Q: The target is Spore-associated protein A, with this sequence: MKLSRRTAATATALAALSLAGTAVATAPASAAAEPGAYNGACGTGYRVQNVLPVKSSQTTDIGMLYVTYSRTDHKHCAVLVRTKPGTRLFMEVTLDTAPTSGAPAKDYGSFKEYAGPVYVDSVTANDPCLQWSGSIDIYYNSEIGYCP
The starting binder has this sequence: MSLEEFEAMVDRTIEFAEELRDMYRKQGKTKQAEFMNEVAEELKKAESLKEIREVMKKYRSKALSSGLFDLSDENTKSFLHAASRLIEFAQELQ

A model of the two together, with the target as the first chain:
Amino acid sequence: MKLSRRTAATATALAALSLAGTAVATAPASAAAEPGAYNGACGTGYRVQNVLPVKSSQTTDIGMLYVTYSRTDHKHCAVLVRTKPGTRLFMEVTLDTAPTSGAPAKDYGSFKEYAGPVYVDSVTANDPCLQWSGSIDIYYNSEIGYCP
Amino acid sequence: MSLEEFEAMVDRTIEFAEELRDMYRKQGKTKQAEFMNEVAEELKKAESLKEIREVMKKYRSKALSSGLFDLSDENTKSFLHAASRLIEFAQELQ
Repeated sequence: MKLSRRTAATATALAALSLAGTAVATAPASAAAEPGAYNGACGTGYRVQNVLPVKSSQTTDIGMLYVTYSRTDHKHCAVLVRTKPGTRLFMEVTLDTAPTSGAPAKDYGSFKEYAGPVYVDSVTANDPCLQWSGSIDIYYNSEIGYCP
Repeated sequence: MSLEEFEAMVDRTIEFAEELRDMYRKQGKTKQAEFMNEVAEELKKAESLKEIREVMKKYRSKALSSGLFDLSDENTKSFLHAASRLIEFAQELQ
């Protein structure tokens, strides 16, 4: 059970992307990490390739599921980041091949900010379809990608 | 998951079913609205983990077999997932 996910990973990823010195170089405070943005939890070299929202209504995103890829590791990685961190909610993120491997990579628990990272080897034999899903509280979304 | 978290999830599922009922009524989808109303009312009547689990099993099965719901629709996916989650957690808490 993962009840104590820290917020540090979120700040680290966005702080690395800050260009606070671009304009006048009088360095106004760096842009704060935006809630719901990719937080870097997959690690160095993982680049976002897909984004899937989890919604509580047609107009309200409550989380963003990021699917990332590393050319160095030859792996995909998924994280599910809440758009509005706060009181713990039960969350789950999954990543698997499609058809299922029978053992999806998944992370779940009551979290304030995000679920994951979870990894799958970039595959494979004939067909690189992947499937991913995310839930926050009762709300859920899923997608299949990278199919021929 | 604690019992308190589970009960909150049941309450939100009831509210979601009522929202879907109202949405389907506005769309003229009377059978779908009636289905969601029954879900909300039966969950409100349930007084035990077993009863919640039985209600969710019944309506999840009916939603999948009825032909009334578009299974690619985000609301339908969330409802089916909520039902599956409640079934799982009710079993774990027993």
Structures and outcomes alike are computed, not measured: each effect on binding is inferred from how a structure prediction model scored the interface. In the first round, two substitutions on the binder's helix 1 are made together, R12E/F16Y. What happens?

A: The double variant is expected to be a much weaker binder, so the starting design remains the running best. In that design, binder R12 lies against target D137 and forms a salt bridge with it, while binder F16 rests on target I138 and Y139. With both residues changed, the model no longer settles on a reliable placement, so there are no new contacts to read. A likely factor is charge: E12 would put a negative group near the negative D137. F16Y changes at the same time, so the blame can't be divided.

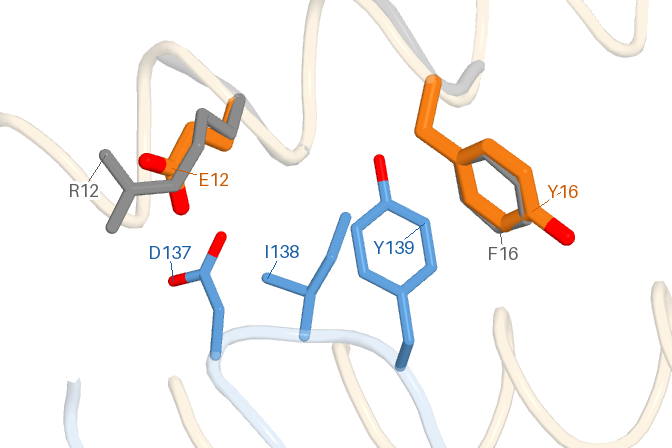
Close-up of R12E/F16Y laid onto the earlier design's pose, with the old side chains gray, the new ones orange and target residues D137, I138 and Y139 blue. The close-ups each come from a single predicted structure, whose polar contacts are dashed; the discussion ignores those that don't recur across predictions.

Q: Next is F89L, near the end of the binder's helix 4. How does leucine compare with phenylalanine there?

A: The leucine variant is predicted to bind less well, and F89 stays. The original F89 stacks its bulk against target F90; L89 keeps no lasting contact with the target. Leucine is greasy too, but it is smaller and lacks the aromatic ring, which probably leaves it less able to cover another aromatic residue.

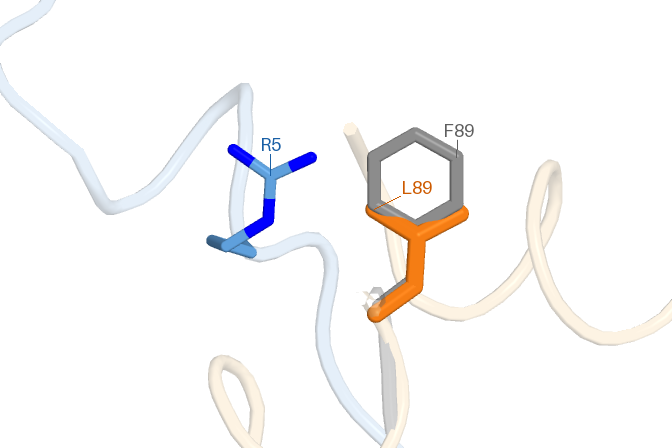
Close-up of F89L, with the old binder laid onto the new pose and target residue R5 drawn.

Q: Round 3 swaps a small polar residue for a larger one, S78N, in the middle of helix 4. Does the extra size matter?

A: Here the prediction shows no real difference, and the running best is still the starting design. S78 hydrogen-bonds to the backbone of target Y140. N78 keeps that bond and also touches target Y139, but elsewhere binder K77 loses its hydrogen bond to target N141. One plausible reading is that the gain and the loss roughly cancel.

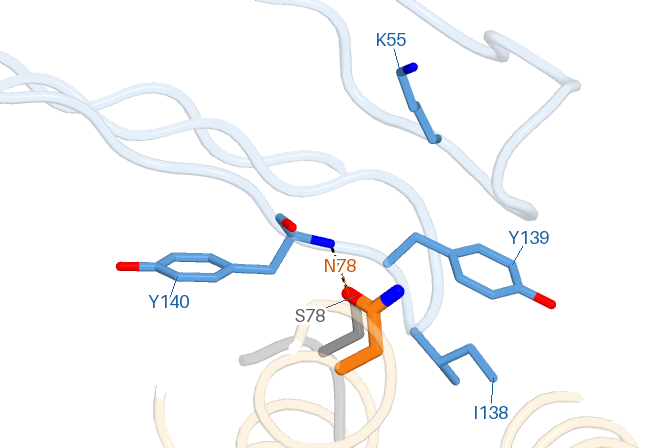
Close-up of S78N with target residues K55, I138, Y139 and Y140 drawn.

Q: Then E5A/R85K, one substitution on helix 1 and one on helix 4. R85K keeps the positive charge. Is that enough?

A: The pair is expected to be a weaker binder and is not kept. E5 had a hydrogen bond to target S110, which A5 can't replace. K85 still covers target F90 and keeps the salt bridge with target E92, but the hydrogen bond R85 made to target S135 is gone. Binder M1 also loses its contact with F90. Both new side chains offer less hydrogen bonding than the old ones, a probable reason for the drop, though the round doesn't show which matters more.

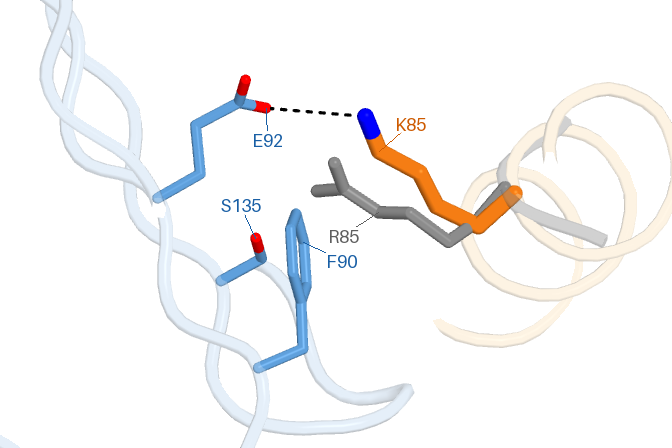
Close-up of R85K with target residues F90, E92 and S135 drawn.

Q: Round 5 is M9N/S78M. It puts a polar residue on helix 1 and a greasy one on helix 4. How does that trade fare?

A: Badly: the model expects a much weaker binder, and the running best is unchanged. Before the change, M9 only grazes target F90, D137 and I138, while S78 holds the backbone of Y140. Afterwards the binder has no dependable placement, so its contacts can't be compared. Methionine's side chain can't supply the polar contact that serine made, which may contribute, but M9N could be just as responsible.

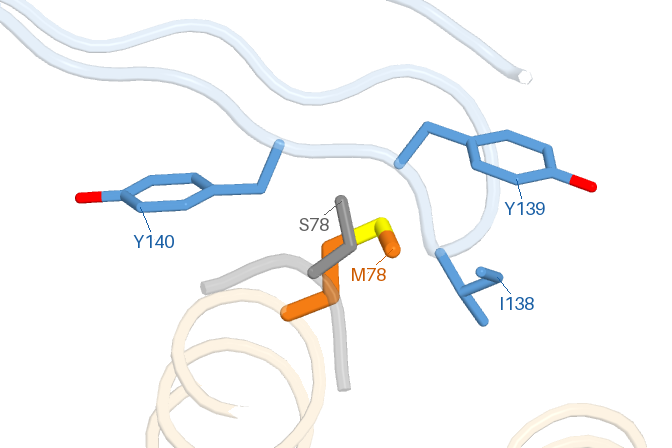
Close-up of S78M with target residues I138, Y139 and Y140 drawn.

Q: What about E5D/F16W, both on helix 1? One shortens an acid and the other enlarges an aromatic.

A: This version is predicted to be a weaker binder, so E5 and F16 both stay. D5 keeps the negative charge but loses the hydrogen bond to target S110, perhaps because its side chain is shorter. W16 still sits on target I138 and Y139, as F16 did. The binder as a whole settles differently, however, and M1 comes away from target F90. The two effects can't be separated here.

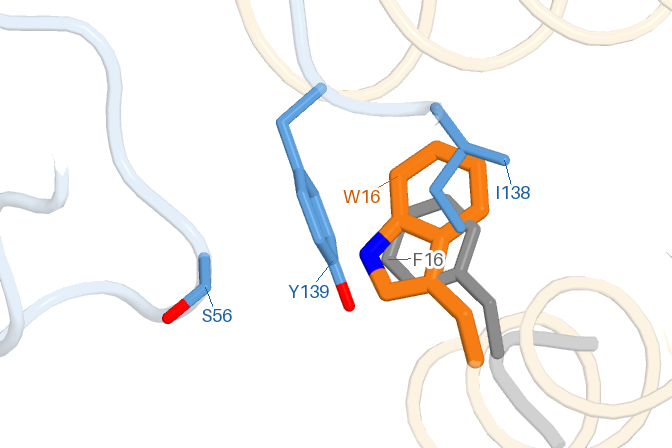
Close-up of F16W with target residues S56, I138 and Y139 drawn.

Q: Round 7 changes position 12 alone: R12M. Can a long, uncharged side chain do arginine's job?

A: Not according to the model, which expects weaker binding; R12 is retained. M12 still lies against target D137, but the salt bridge is lost, and an uncharged side chain can't restore it. The binder also moves. M9 now reaches target F90, and R85 hydrogen-bonds to the backbone of D137, but R85 gives up its salt bridge with E92 and H81 loses its contact with S135. The missing charge pairing is the simplest explanation.

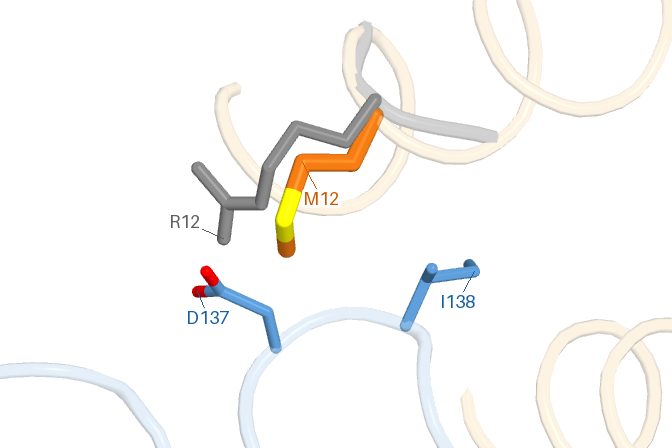
Close-up of R12M, with the old binder laid onto the new pose and target residues D137 and I138 drawn.

Q: Now K26S/E74Q. K26 is on helix 1, away from the target, and E74 is at the start of helix 4. Does either matter?

A: Together they are expected to make a stronger binder, and the pair becomes the running best. Position 26 has no lasting target contact before or after. E74 only brushed target K55 and N141, whereas Q74 rests firmly on both and hydrogen-bonds to N141 and to the backbone of Y140. A neutral amide is well suited to hydrogen bonding in such a polar spot, so Q74 is the likelier source of the gain, though the two substitutions were never tested apart.

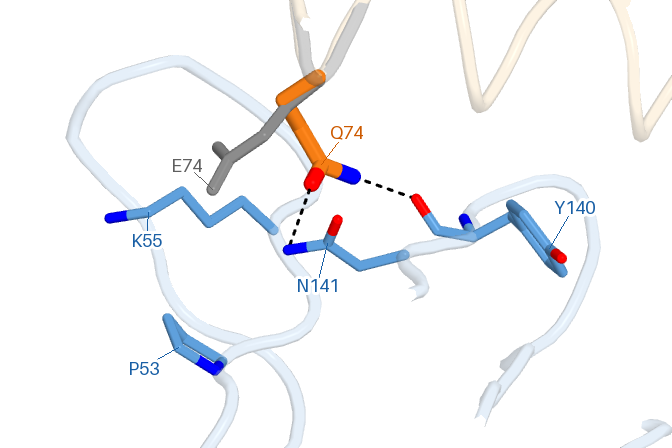
Close-up of E74Q, with the old binder laid onto the new pose and target residues P53, K55, Y140 and N141 drawn.

Q: With S26 and Q74 in place, the next round is E47Y/H81Y. E47 is in a loop, and H81 is on the target-facing side of helix 4. What does tyrosine do?

A: The prediction is a weaker binder, and neither tyrosine is carried forward. Y47 makes no steady contact with the target, and nor did E47. Y81 keeps H81's contacts with target S135 and Y140 and adds hydrogen bonds to E92 and S135, while the binder shifts its position. On paper that looks like a gain, so the listed contacts don't explain the result.

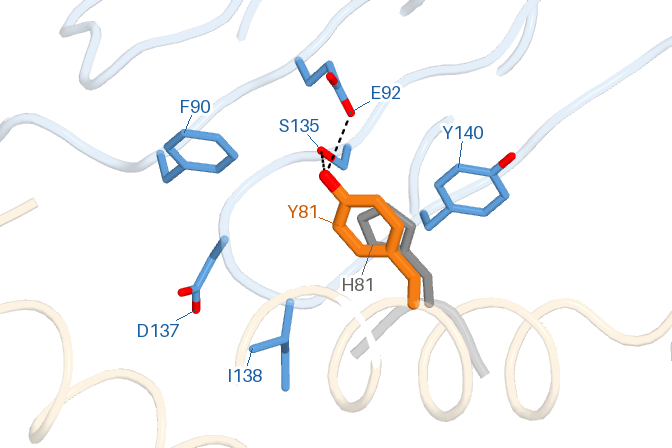
Close-up of H81Y with target residues F90, E92, S135, D137, I138 and Y140 drawn.

Q: Round 10 returns to S78N, now on the background that carries S26 and Q74. Is the answer the same as before?

A: No. This time N78 is expected to give a much stronger binder, and it joins S26 and Q74 in the running best. S78 was already touching target Y139 and bonding to the backbone of Y140. N78 keeps both contacts and adds a hydrogen bond to the backbone of K55. The binder also resettles: M9 meets D137, D73 hydrogen-bonds to Q58 and H81 reaches I138, while Q74 gives up its packing against N141. Asparagine's longer amide side chain probably helps it serve two backbone sites. The same substitution made no real difference in round 3, so its value seems to depend on the surroundings.

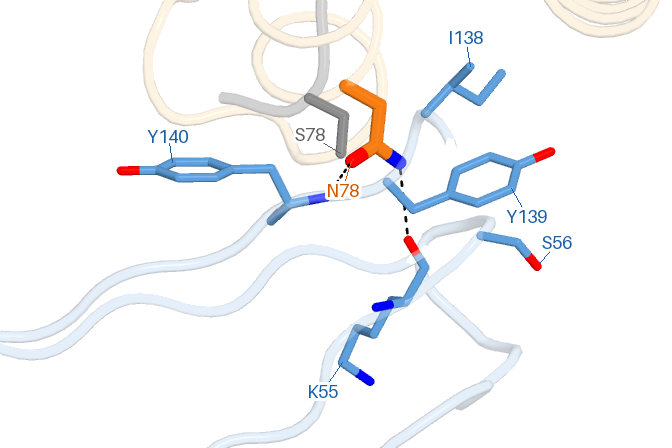
Close-up of S78N on the newer background, with target residues K55, S56, I138, Y139 and Y140 drawn.

Q: A82T comes next, on helix 4. It adds a little bulk and a hydroxyl group. Is that useful?

A: It is predicted to be a weaker binder, so A82 stays. T82 remains against target I138 and even gains a hydrogen bond to that residue's backbone. In exchange, binder M9 and H81 both lose their contact with I138. The larger side chain may be crowding a spot that alanine fits well.

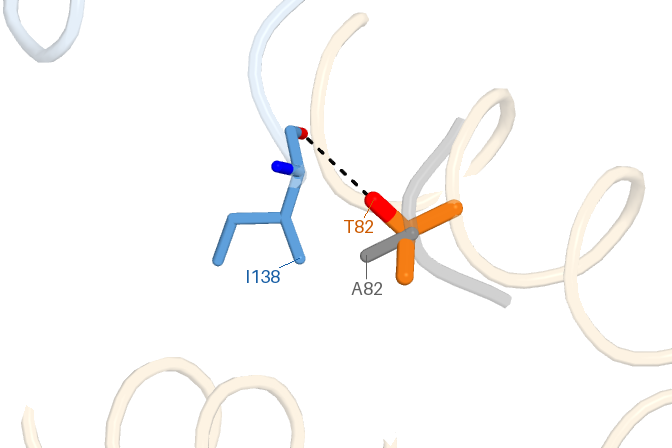
Close-up of A82T with target residue I138 drawn.

Q: Round 12 is E5I/N78E. It replaces an acid with a greasy residue on helix 1 and an amide with an acid on helix 4. What follows?

A: A much weaker binder is expected, and the running best keeps E5 and N78. I5 has only slight contact with target F90 and S110, and its hydrocarbon side chain can't replace E5's hydrogen bond to S110. E78 keeps Y139 and the backbone of Y140 but loses the backbone of K55. The binder moves as well: M9 leaves D137 and I138, and D73 loses Q58. New contacts from M1 to Y108, H81 to S135 and R85 to the backbone of D137 don't make up for this. Neither substitution can be singled out.

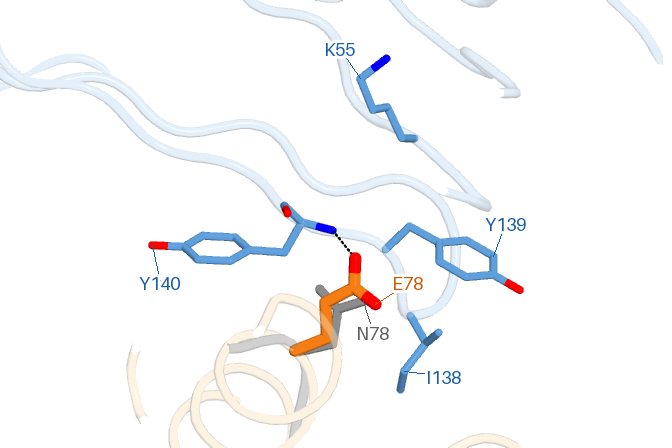
Close-up of N78E, with the old binder laid onto the new pose and target residues K55, I138, Y139 and Y140 drawn.

Q: And E38R, a full charge reversal on helix 2?

A: It leaves predicted binding essentially unchanged, and E38 is kept. Neither side chain has a steady contact with the target, so the swap probably happens too far from the interface to matter much.

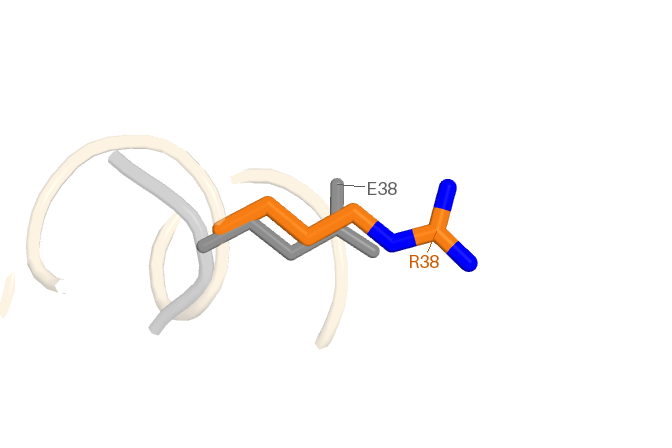
Close-up of E38R, where no target residue is close enough to be drawn.

Q: Round 14 is N78R/R85Y, both on helix 4. One adds a positive charge and the other removes one. How does the interface respond?

A: Poorly: the pair is predicted to be a much weaker binder and is dropped. R78 makes only faint contact with target K55, I138 and Y140, losing N78's hydrogen bonds. Y85 covers F90 and S135 and hydrogen-bonds to E92 and S135, but it can't form R85's salt bridge with E92. As the binder shifts, D73 loses Q58 and Q74 loses both K55 and the backbone of Y140, while M9 gains F90. Moving a positive charge towards K55 and away from E92 is a reasonable explanation, with the shares of each substitution unknown.

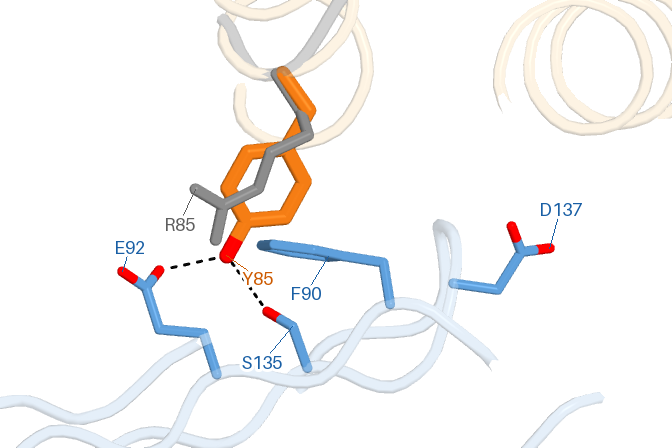
Close-up of R85Y, with the old binder laid onto the new pose and target residues F90, E92, S135 and D137 drawn.

Q: Then Q91E, close to the binder's C-terminal end. Does a new negative charge there change anything?

A: Hardly: binding is expected to be about the same, and Q91 stays. Neither residue has a lasting contact with the target, which probably accounts for the flat result.

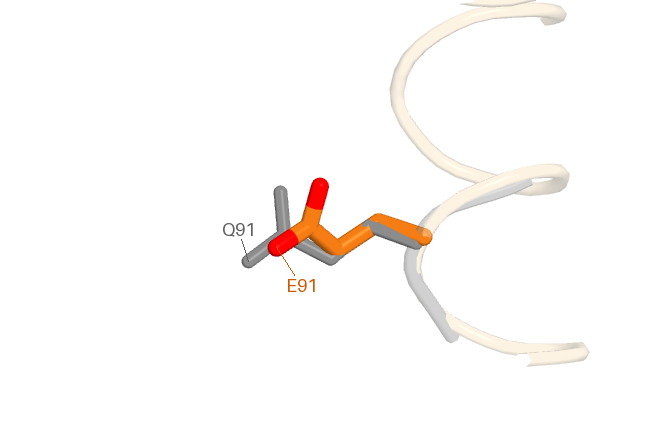
Close-up of Q91E, where no target residue is close enough to be drawn.

Q: Which design stands as the overall best?

A: The one carrying K26S, E74Q and S78N, which is expected to be a much stronger binder than the starting design. Its sequence is: MSLEEFEAMVDRTIEFAEELRDMYRSQGKTKQAEFMNEVAEELKKAESLKEIREVMKKYRSKALSSGLFDLSDQNTKNFLHAASRLIEFAQELQ

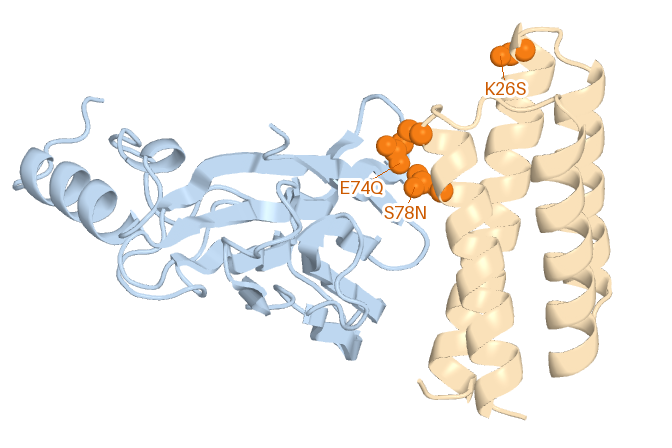
The whole final complex, with the target pale blue, the binder pale orange and the side chains that differ from the start shown as orange spheres.

Q: So what does this target want from a binder?

A: The predictions favor two helices, 1 and 4, that match charge with charge, cover the greasy patches and hydrogen-bond to the exposed backbone.

On helix 1, position 12 wants a positive charge facing target D137: methionine alone weakens the prediction, and glutamate fares much worse alongside F16Y. Position 16 holds an aromatic against I138 and Y139. Phenylalanine is the safe choice, though tyrosine and tryptophan were only tried with other changes. Position 5 favors glutamate for its hydrogen bond to S110; alanine, aspartate and isoleucine all lose that bond, again always in company.

On helix 4, position 78 favors asparagine, which can reach the backbone of K55 and Y140, but its benefit appears only with S26 and Q74 present. Methionine, glutamate and arginine there all belong to pairs that fare much worse. Glutamine at 74 looks helpful beside K55 and Y140, with the caveat that it arrived with K26S. Position 82 wants to stay small against I138, and 89 wants a full aromatic ring against F90. Arginine at 85 suits F90, E92 and S135 together, while lysine and tyrosine both appear in losing pairs. Histidine at 81 is best left alone, although the contacts don't say why.

What to avoid is negative charge facing D137, extra bulk at 82 and the loss of polar side chains that hold the target's backbone. Changes far from the interface, such as those at 38 and 91, are expected to do little. A new hydrogen bond is no guarantee either: A82T gains one and is still predicted to bind less well.